Edits to an antibody Fv designed against an Enterococcus sigma factor

The target is a sigma-70 family RNA polymerase sigma factor from Enterococcus, possibly a single domain of it.

Target sequence: MKFLNNSIRIVDPLLFNALSQLKENKRQIILLFYFCGFNDREIAELNHMSISGVWYQRQVAIKEMRRYLEGKHYE

Starting Fv, numbered sequentially along each chain: VH: QVQLQESGPGLVAPSQSLSITCTVSGFSLTSSAVNWVRQPPGKGLEWLGMIAYNGDTDYNSALKSRLSISKDNSKSQVFLKMNSLHTDDTARYYCARVTYQGMEYWGQGTTVTVSS VL: DIVLTQSPASLSASVGETVTITCRASGNINDDLAWYQQKQGKSPQLLVYYANNLEDGVPSRFSGSGSGTQYSLKINSLQPDDFGSYYCQHYYDGMTFGGGTKLEIK

Computed backbone of the complex, before any changes:
Amino acid sequence: MKFLNNSIRIVDPLLFNALSQLKENKRQIILLFYFCGFNDREIAELNHMSISGVWYQRQVAIKEMRRYLEGKHYE
Amino acid sequence: QVQLQESGPGLVAPSQSLSITCTVSGFSLTSSAVNWVRQPPGKGLEWLGMIAYNGDTDYNSALKSRLSISKDNSKSQVFLKMNSLHTDDTARYYCARVTYQGMEYWGQGTTVTVSS
Amino acid sequence: DIVLTQSPASLSASVGETVTITCRASGNINDDLAWYQQKQGKSPQLLVYYANNLEDGVPSRFSGSGSGTQYSLKINSLQPDDFGSYYCQHYYDGMTFGGGTKLEIK
């Protein structure tokens, strides 16, 4: 998966697909936070956003990924 | 059951400071964010600021110089402080739990009147 | 800072009518928009999040739509319980509310 002029290798196909269905801005925030180790404040500075905006968008993205992953699980 | 309750001074003089406490139950402040919102009489809603799970804060830019939000996780309390009060700061003050859906849970609010 | 402009500021309608309230953002907010209802003397209640998702327990006669800088809340077949004030709010870059729309019974 290409990200910030780098390649991030996502080995799990379900995780790759969950990330891929996010809008680009939300996917970028998830990759920065969970894969690159940035916190919400650092992401806000990088993206020229407010901390509250980054935090909210990250919560929405996590919920979207959870819904995708739950829809792929058997009962 | 998620509940939030604001407690404030009621009446405050101009130029003084406002302190309001939001006491929460049914969720942990270490896993949730809380917003402060106010509403002047007969007017619309105004976002004041947020405190995140880790203690990071964000403020309305027009009010940032006068606002401070803090919390005590062990007491399940969030604190709003506003300095240099003005009569225009008369409003009902709310705290709200923030989820991915937005401000899903609100307190009933507390009225603060700024008057000589 | 992103500014939300709601219109109309007030609206009179009859039970059974369909109404639309609009919210215009001064910049792209990428669907990070919520709608709230506030009845007289009560706390606001969340209706719609992420532009078009209904909060649990909200009647399906409410719907949100829009993208980019233009968003709408539609209320089909107004009920007596729907009268009150409506606010949009973005959470794309900071958080601000629109000015509100007061929906009154005609």
């Amino acid at each position: 998966m290409k990200f910030l002029n780098n390649s991030i290798r996502i080995v799990d196909p379900l995780l790759f697909n969950a990330l891929s269905q996010l809008k680009e801005n939300k996917r970028q925030i998830i990759l920065l936070f969970y894969f690159c180790g940035f916190n919400d404040r650092e992401i806000a500075e990088l993206n020229h956003m407010s901390i509250s905006g980054v935090w909210y968008q990250r919560q929405v993205a996590i919920k979207e990924m959870r819904r995708y992953l739950e829809g792929k699980h058997y009962e | 059951q998620v509940q939030l309750q604001e407690s404030g001074p009621g009446l405050v003089a101009p130029s003084q400071s406002l302190s309001i406490t939001c006491t929460v139950s049914g969720f942990s402040l270490t896993s949730s964010a809380v917003n402060w919102v106010r509403q002047p009489p007969g007017k619309g809603l105004e976002w004041l600021g947020m405190i995140a799970y880790n203690g990071d804060t964000d403020y309305n830019s027009a009010l940032k110089s006068r606002l401070s939000i803090s919390k005590d996780n062990s007491k399940s309390q969030v604190f709003l402080k506003m300095n240099s009060l003005h009569t225009d700061d008369t409003a009902r003050y709310y705290c709200a739990r923030v989820t991915y859906q937005g401000m899903e849970y609100w307190g009933q609010g507390t009225t603060v009147t700024v008057s000589s | 800072d992103i500014v939300l402009t709601q219109s109309p500021a007030s609206l009179s309608a009859s039970v059974g009518e369909t109404v639309t309230i609009t919210c215009r953002a001064s910049g792209n907010i990428n669907d990070d928009l919520a709608w709230y209802q506030q009845k007289q003397g009560k706390s606001p209640q969340l209706l719609v999040y992420y532009a078009n998702n209904l909060e649990d327990g909200v009647p399906s006669r409410f719907s949100g739509s829009g993208s980019g800088t233009q968003y709408s809340l539609k209320i089909n077949s107004l009920q007596p319980d729907d009268f009150g004030s409506y606010y949009c709010q973005h959470y794309y870059d900071g958080m601000t509310f629109g000015g509100g729309t007061k929906l009154e019974i005609k």

All structures and binding effects described here are computed, and none has been measured.

Trial 1, VL Tyr91→Gln, is predicted to bind better than the starting design. This CDR-L3 position lies against Tyr56 of the target, and glutamine keeps the contact that tyrosine made. Nearby, VL Asp93 stops resting against the target's Met49. The contacts do not explain the gain, though the site may simply accommodate a slimmer, more flexible side chain more easily than a phenol ring. The edit is carried forward, and this design becomes the running best.

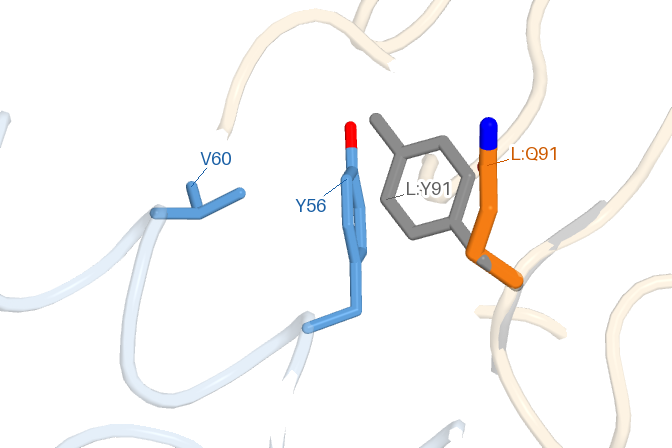
VL Tyr91→Gln beside target Tyr56 and Val60, with the old side chain in gray, the new one in orange and the target's residues in blue. Each close-up shows one of several predicted models, with close polar atoms joined by dashes; some don't hold up in repeat predictions, and the text doesn't count them.

In trial 2, VH Tyr100→Asn is expected to give a weaker binder than the running best. The tyrosine, in CDR-H3, lies across Gln59, Val60 and Lys63 on a target helix, and its backbone forms a hydrogen bond to the target's Tyr56. Asparagine still meets Gln59 and Lys63 but loses both Val60 and the backbone bond. VH Met50 and VL Met95 also lose packing against the target, while new hydrogen bonds form to its Ile51 backbone and Gln57. The likely reading is that a broad ring covers the valine and the aliphatic stems of its neighbours in a way that a short amide cannot. Tyr100 stays.

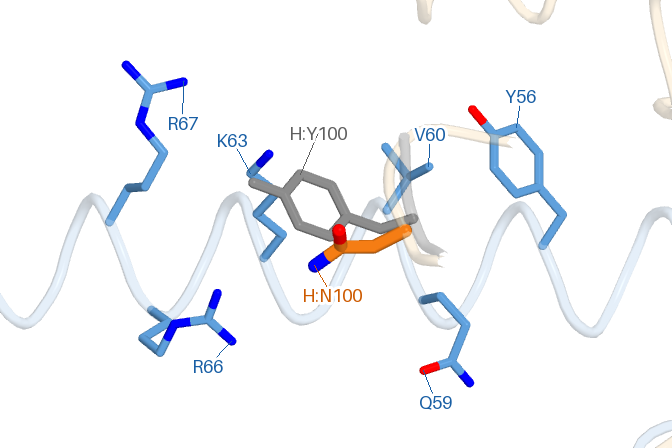
VH Tyr100→Asn with target Tyr56, Gln59, Val60, Lys63, Arg66 and Arg67.

Trial 3 makes the edit VL Tyr92→Val, which is predicted to be deleterious. Tyrosine at this CDR-L3 position rests against the target's Gln57, whereas valine only grazes Met49, Ser50, Gly53 and Gln57. VL Asp32 picks up a hydrogen bond to Gln57, and VL Met95 loses contact with the target's Tyr56. Valine is short and has no polar group, so it probably lacks any means of engaging the glutamine firmly. The edit is dropped.

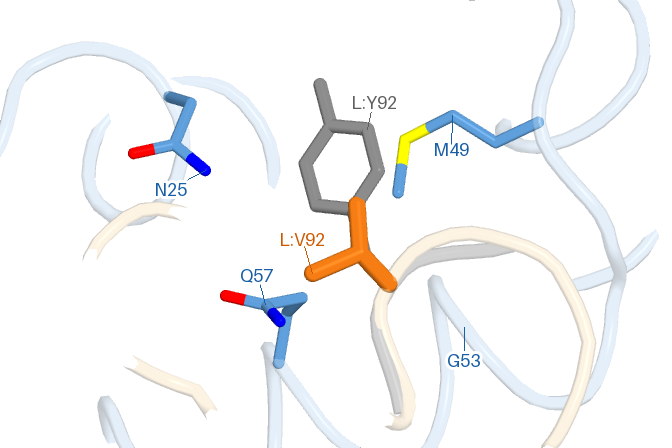
VL Tyr92→Val with target Asn25, Met49, Gly53 and Gln57.

With VL Gln91→Phe, trial 4 is more likely to bind than the running best, by the model. Both side chains sit against the target's Tyr56, and no other contact changes. A nonpolar ring plausibly suits that aromatic neighbour better than an amide, which gives up favourable interactions with water when it is buried. Phenylalanine differs from the original tyrosine only in lacking the hydroxyl, which suggests that the ring itself is tolerated and that the polar tip was the liability. Phe91 enters the running best.

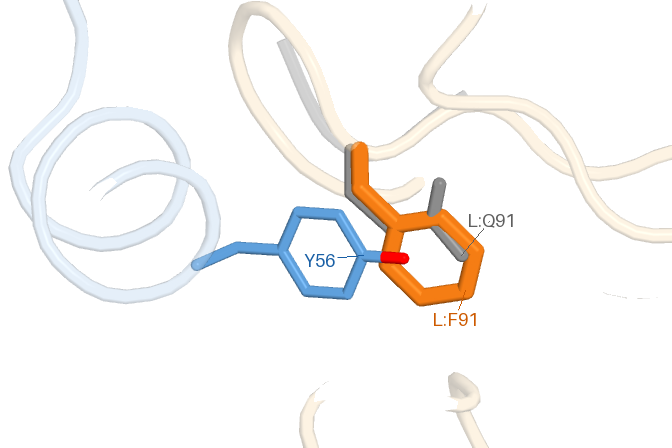
VL Gln91→Phe beside target Tyr56.

Trial 5, VL Gly94→Gln, is predicted to be neutral. This CDR-L3 residue forms a hydrogen bond to the target's Ser50 through its backbone, and the bond survives the edit. The added side chain makes no contact of its own, although VH Trp47 now touches the target's Ser52. Because the interaction belongs to the main chain, the identity of the side chain may matter little here. The running best keeps Gly94.

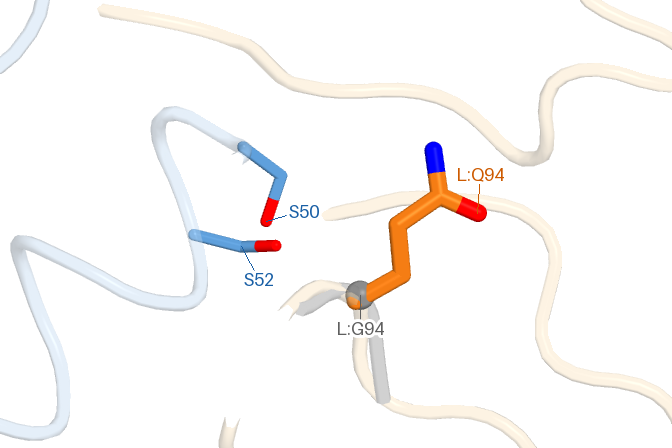
VL Gly94→Gln with target Ser50 and Ser52.

The edit in trial 6 is VL Phe91→Ile, and the design is predicted to bind worse. Isoleucine still contacts the target's Tyr56. Elsewhere, VH Asp58 loses a hydrogen bond to target Ser50 and VL Met95 leaves target Trp55, while VH Tyr100 and VL Asp32 gain hydrogen bonds to target Arg67 and Gln57, respectively. These mixed changes offer no clear cause. One possibility is shape, since isoleucine branches at the β-carbon and places bulk close to the loop backbone. Nonpolar character alone does not seem to be enough, and Phe91 is retained.

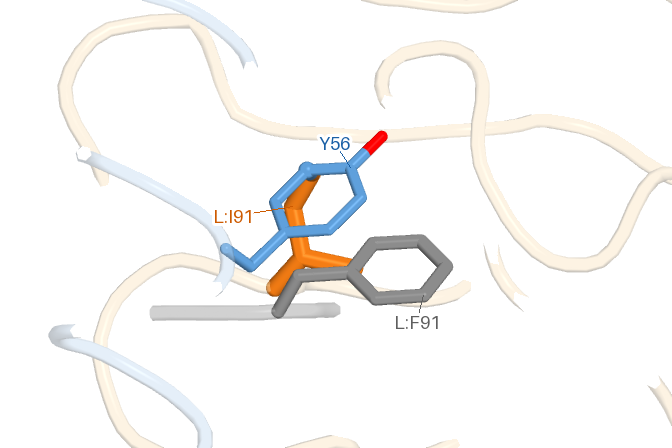
VL Phe91→Ile beside target Tyr56.

In trial 7, VL Tyr92→Asp is expected to bind about as well as the running best. The ring's packing against the target's Gln57 is replaced by a hydrogen bond to the same residue, a natural pairing for a carboxylate and an amide. Taken with the valine of trial 3, this suggests that the position needs a definite interaction with Gln57, and that either packing or hydrogen bonding can supply it. With no predicted gain, Tyr92 remains.

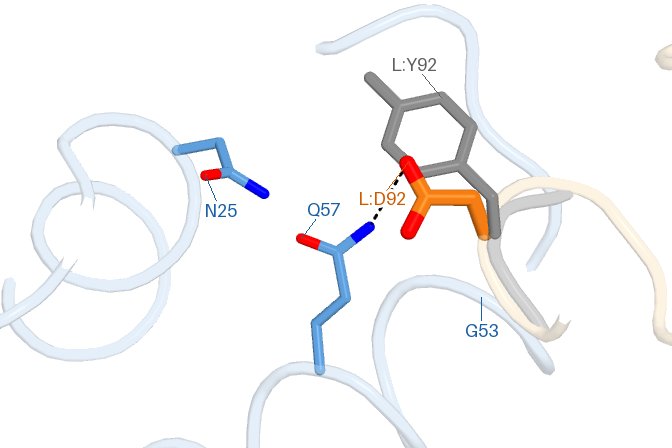
VL Tyr92→Asp with target Asn25, Gly53 and Gln57.

Trial 8 introduces VL Asp93→Arg and is less likely to bind, by the model. The aspartate, in CDR-L3, forms hydrogen bonds with both the backbone and the side chain of the target's Ser50, in a loop just before a helix. Arginine loses these bonds and only brushes the target's His48 and Ser50. A compact carboxylate can accept hydrogen bonds from a backbone NH and a serine hydroxyl, whereas the long, positive arginine side chain is a donor, and this mismatch probably accounts for the result. Asp93 is kept.

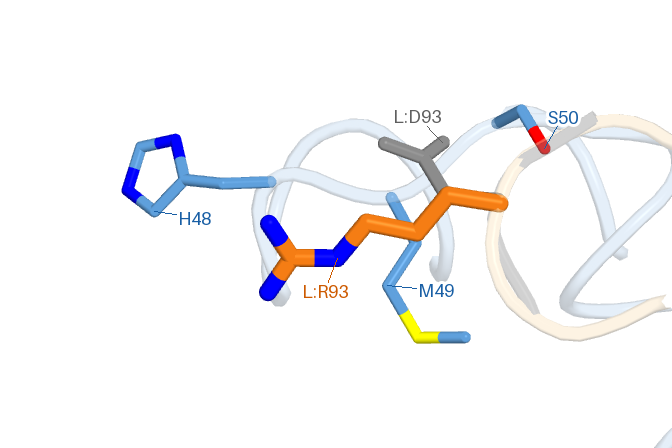
VL Asp93→Arg with target His48, Met49 and Ser50.

VL Phe91→Leu, in trial 9, is predicted to be beneficial. Leucine lies against the target's Tyr56, as every residue tried here does. The bond from VH Asp58 to target Ser50 and the contact of VL Met95 with target Trp55 both disappear, just as they did with isoleucine, so those losses cannot by themselves explain the opposite outcomes. The difference more likely lies in fit. Leucine is nonpolar and, like phenylalanine, branches at the γ-carbon, but it is smaller and may settle more comfortably beside the tyrosine. Leu91 is carried into the running best.

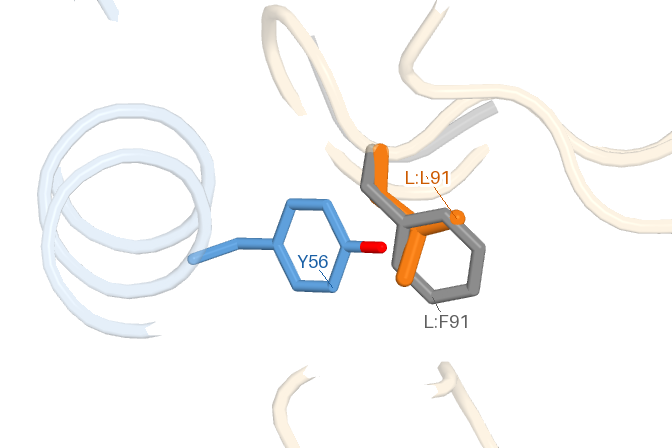
VL Phe91→Leu beside target Tyr56.

Trial 10, VL Asp32→Leu, is expected to be a weaker binder. This CDR-L1 aspartate forms a salt bridge with the target's Lys26 and also touches Tyr56. Leucine keeps Tyr56 and adds contact with target Gln57, but cannot pair with the lysine. Its neighbours lose their hold as well: VL Asn30 no longer bonds to target Asn25, and the salt bridge from VL Asp31 to target Lys23 breaks. New hydrogen bonds from VL Tyr50 to Lys26 and from the VL Gly94 backbone to target Ser52 apparently fail to compensate. Asp32 seems to anchor the whole loop on this basic patch, and it is retained.

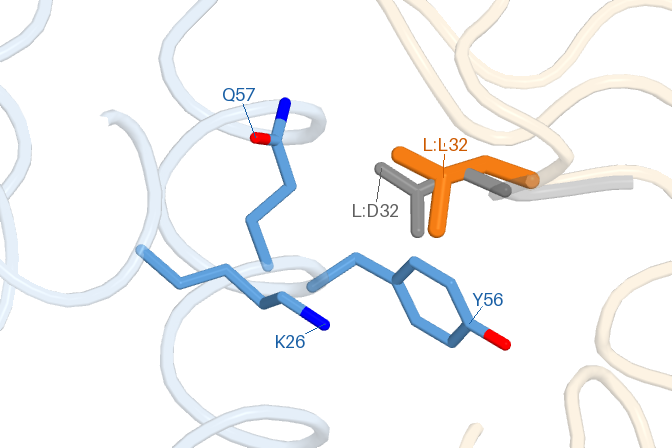
VL Asp32→Leu with target Lys26, Tyr56 and Gln57.

In trial 11, VL Asp32→Gln is predicted to bind far worse than the running best. Glutamine contacts the target's Tyr56 and Gln57 and forms a hydrogen bond to the latter, but the salt bridge to Lys26 is again absent. The surrounding gains and losses seen with leucine recur. In addition, VL Met95 regains target Trp55, and VL Tyr50 loses its hydrogen bond to target Glu64, which may contribute to the larger drop. Since neither a nonpolar nor a neutral polar residue stands in for aspartate, the negative charge is probably what matters. The edit is discarded.

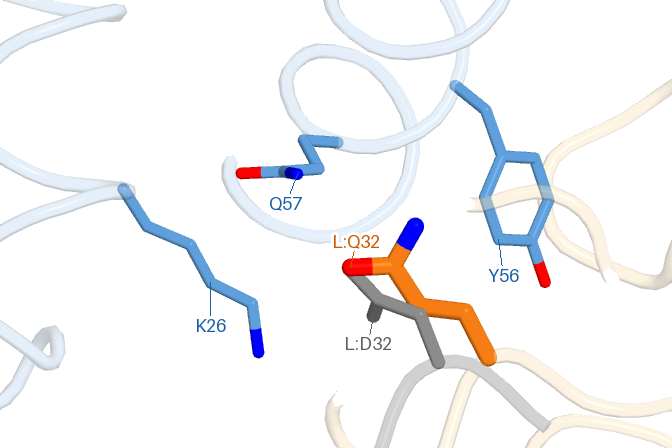
VL Asp32→Gln with target Lys26, Tyr56 and Gln57.

Trial 12 tests VH Asp58→Tyr, which by the model is much less likely to bind. The aspartate, in CDR-H2, sits against the target's Ile51 and Ser52 and forms hydrogen bonds to both the backbone and the hydroxyl of Ser52. These residues begin a helix, where exposed backbone NH groups and the helix dipole generally favour a carboxylate. With tyrosine, the complex cannot be modelled with confidence, so no new contacts can be assigned. Presumably the bulky, uncharged ring cannot reproduce this close polar fit. Asp58 stays.

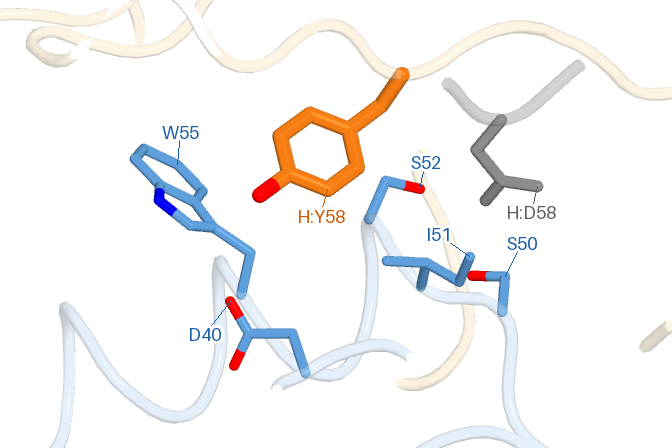
VH Asp58→Tyr with target Asp40, Ser50, Ile51, Ser52 and Trp55.

The edit of trial 13, VH Asp58→Glu, is predicted to be deleterious. Glutamate preserves the hydrogen bonds to the target's Ser52 and adds one to the Ile51 backbone, while its packing shifts to Ser50 and Ile51. Across the interface, however, VL Asn30 and VL Tyr50 lose their hydrogen bonds to target Asn25 and Glu64. The extra methylene may displace the Fv enough to loosen these distant contacts. The penalty is smaller than for tyrosine, suggesting that charge helps but length also counts. The running best is unchanged.

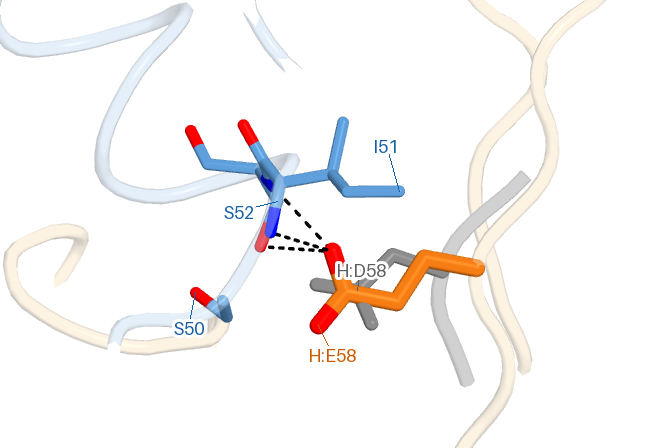
VH Asp58→Glu with target Ser50, Ile51 and Ser52.

In trial 14, VH Thr57→Met leaves predicted binding essentially unchanged. Threonine and methionine each make only glancing contact with the target's Ile51. Although this CDR-H2 position directly precedes VH Asp58, its side chain appears to lie outside the working interface, where extra nonpolar surface has little to cover. Thr57 is kept.

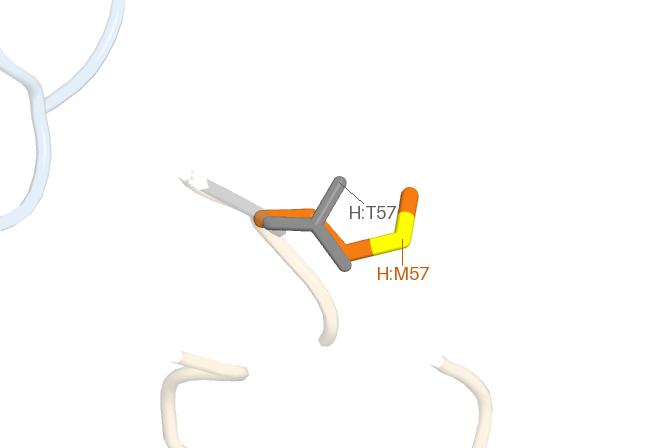
VH Thr57→Met, with no target residue near enough to be drawn.

Trial 15, VH Tyr53→Ile, is predicted to be neutral. The CDR-H2 tyrosine rests against the target's Trp55, while isoleucine keeps no consistent contact with the target. VL Met95 comes into contact with Trp55 in this variant and may offset the loss. Alternatively, the tyrosine may add little to a tryptophan already covered by VH Ala33, Met50 and Val98. The edit is not carried forward.

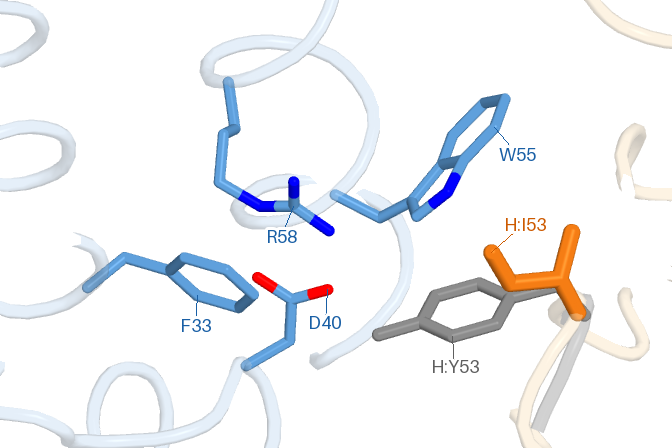
VH Tyr53→Ile with target Phe33, Asp40, Trp55 and Arg58.

The overall best design is that of trial 9. It differs from the start only by VL Tyr91→Leu, reached by way of glutamine and phenylalanine. It is predicted to bind far better than the starting Fv, and its interface is modelled with confidence.

Final Fv: VH: QVQLQESGPGLVAPSQSLSITCTVSGFSLTSSAVNWVRQPPGKGLEWLGMIAYNGDTDYNSALKSRLSISKDNSKSQVFLKMNSLHTDDTARYYCARVTYQGMEYWGQGTTVTVSS VL: DIVLTQSPASLSASVGETVTITCRASGNINDDLAWYQQKQGKSPQLLVYYANNLEDGVPSRFSGSGSGTQYSLKINSLQPDDFGSYYCQHLYDGMTFGGGTKLEIK

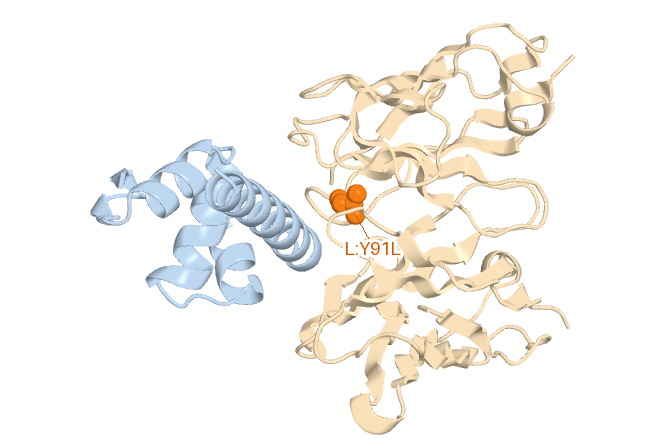
The whole final complex, with the target in pale blue, the Fv in pale orange and the side chain that differs from the start as orange spheres.

For this target, the predictions favour nonpolar coverage of the helix bearing Trp55, Tyr56 and Val60, flanked by short acidic side chains. Against target Tyr56, VL position 91 does best with leucine, followed by phenylalanine, with polar groups and β-branched isoleucine less suitable. VH position 100 favours tyrosine, which spans target Gln59, Val60 and Lys63, over a small amide. Aspartate is preferred at VL position 32, opposite target Lys26, at VL position 93, opposite Ser50, and at VH position 58, opposite Ser52. VL position 92 can engage target Gln57 with either tyrosine or aspartate, while VH positions 53 and 57 and VL position 94 tolerate the edits tried without gain. The predictions argue against removing or reversing the charge of those key aspartates, lengthening VH Asp58 even to glutamate, and shrinking VL Tyr92 to a small nonpolar residue.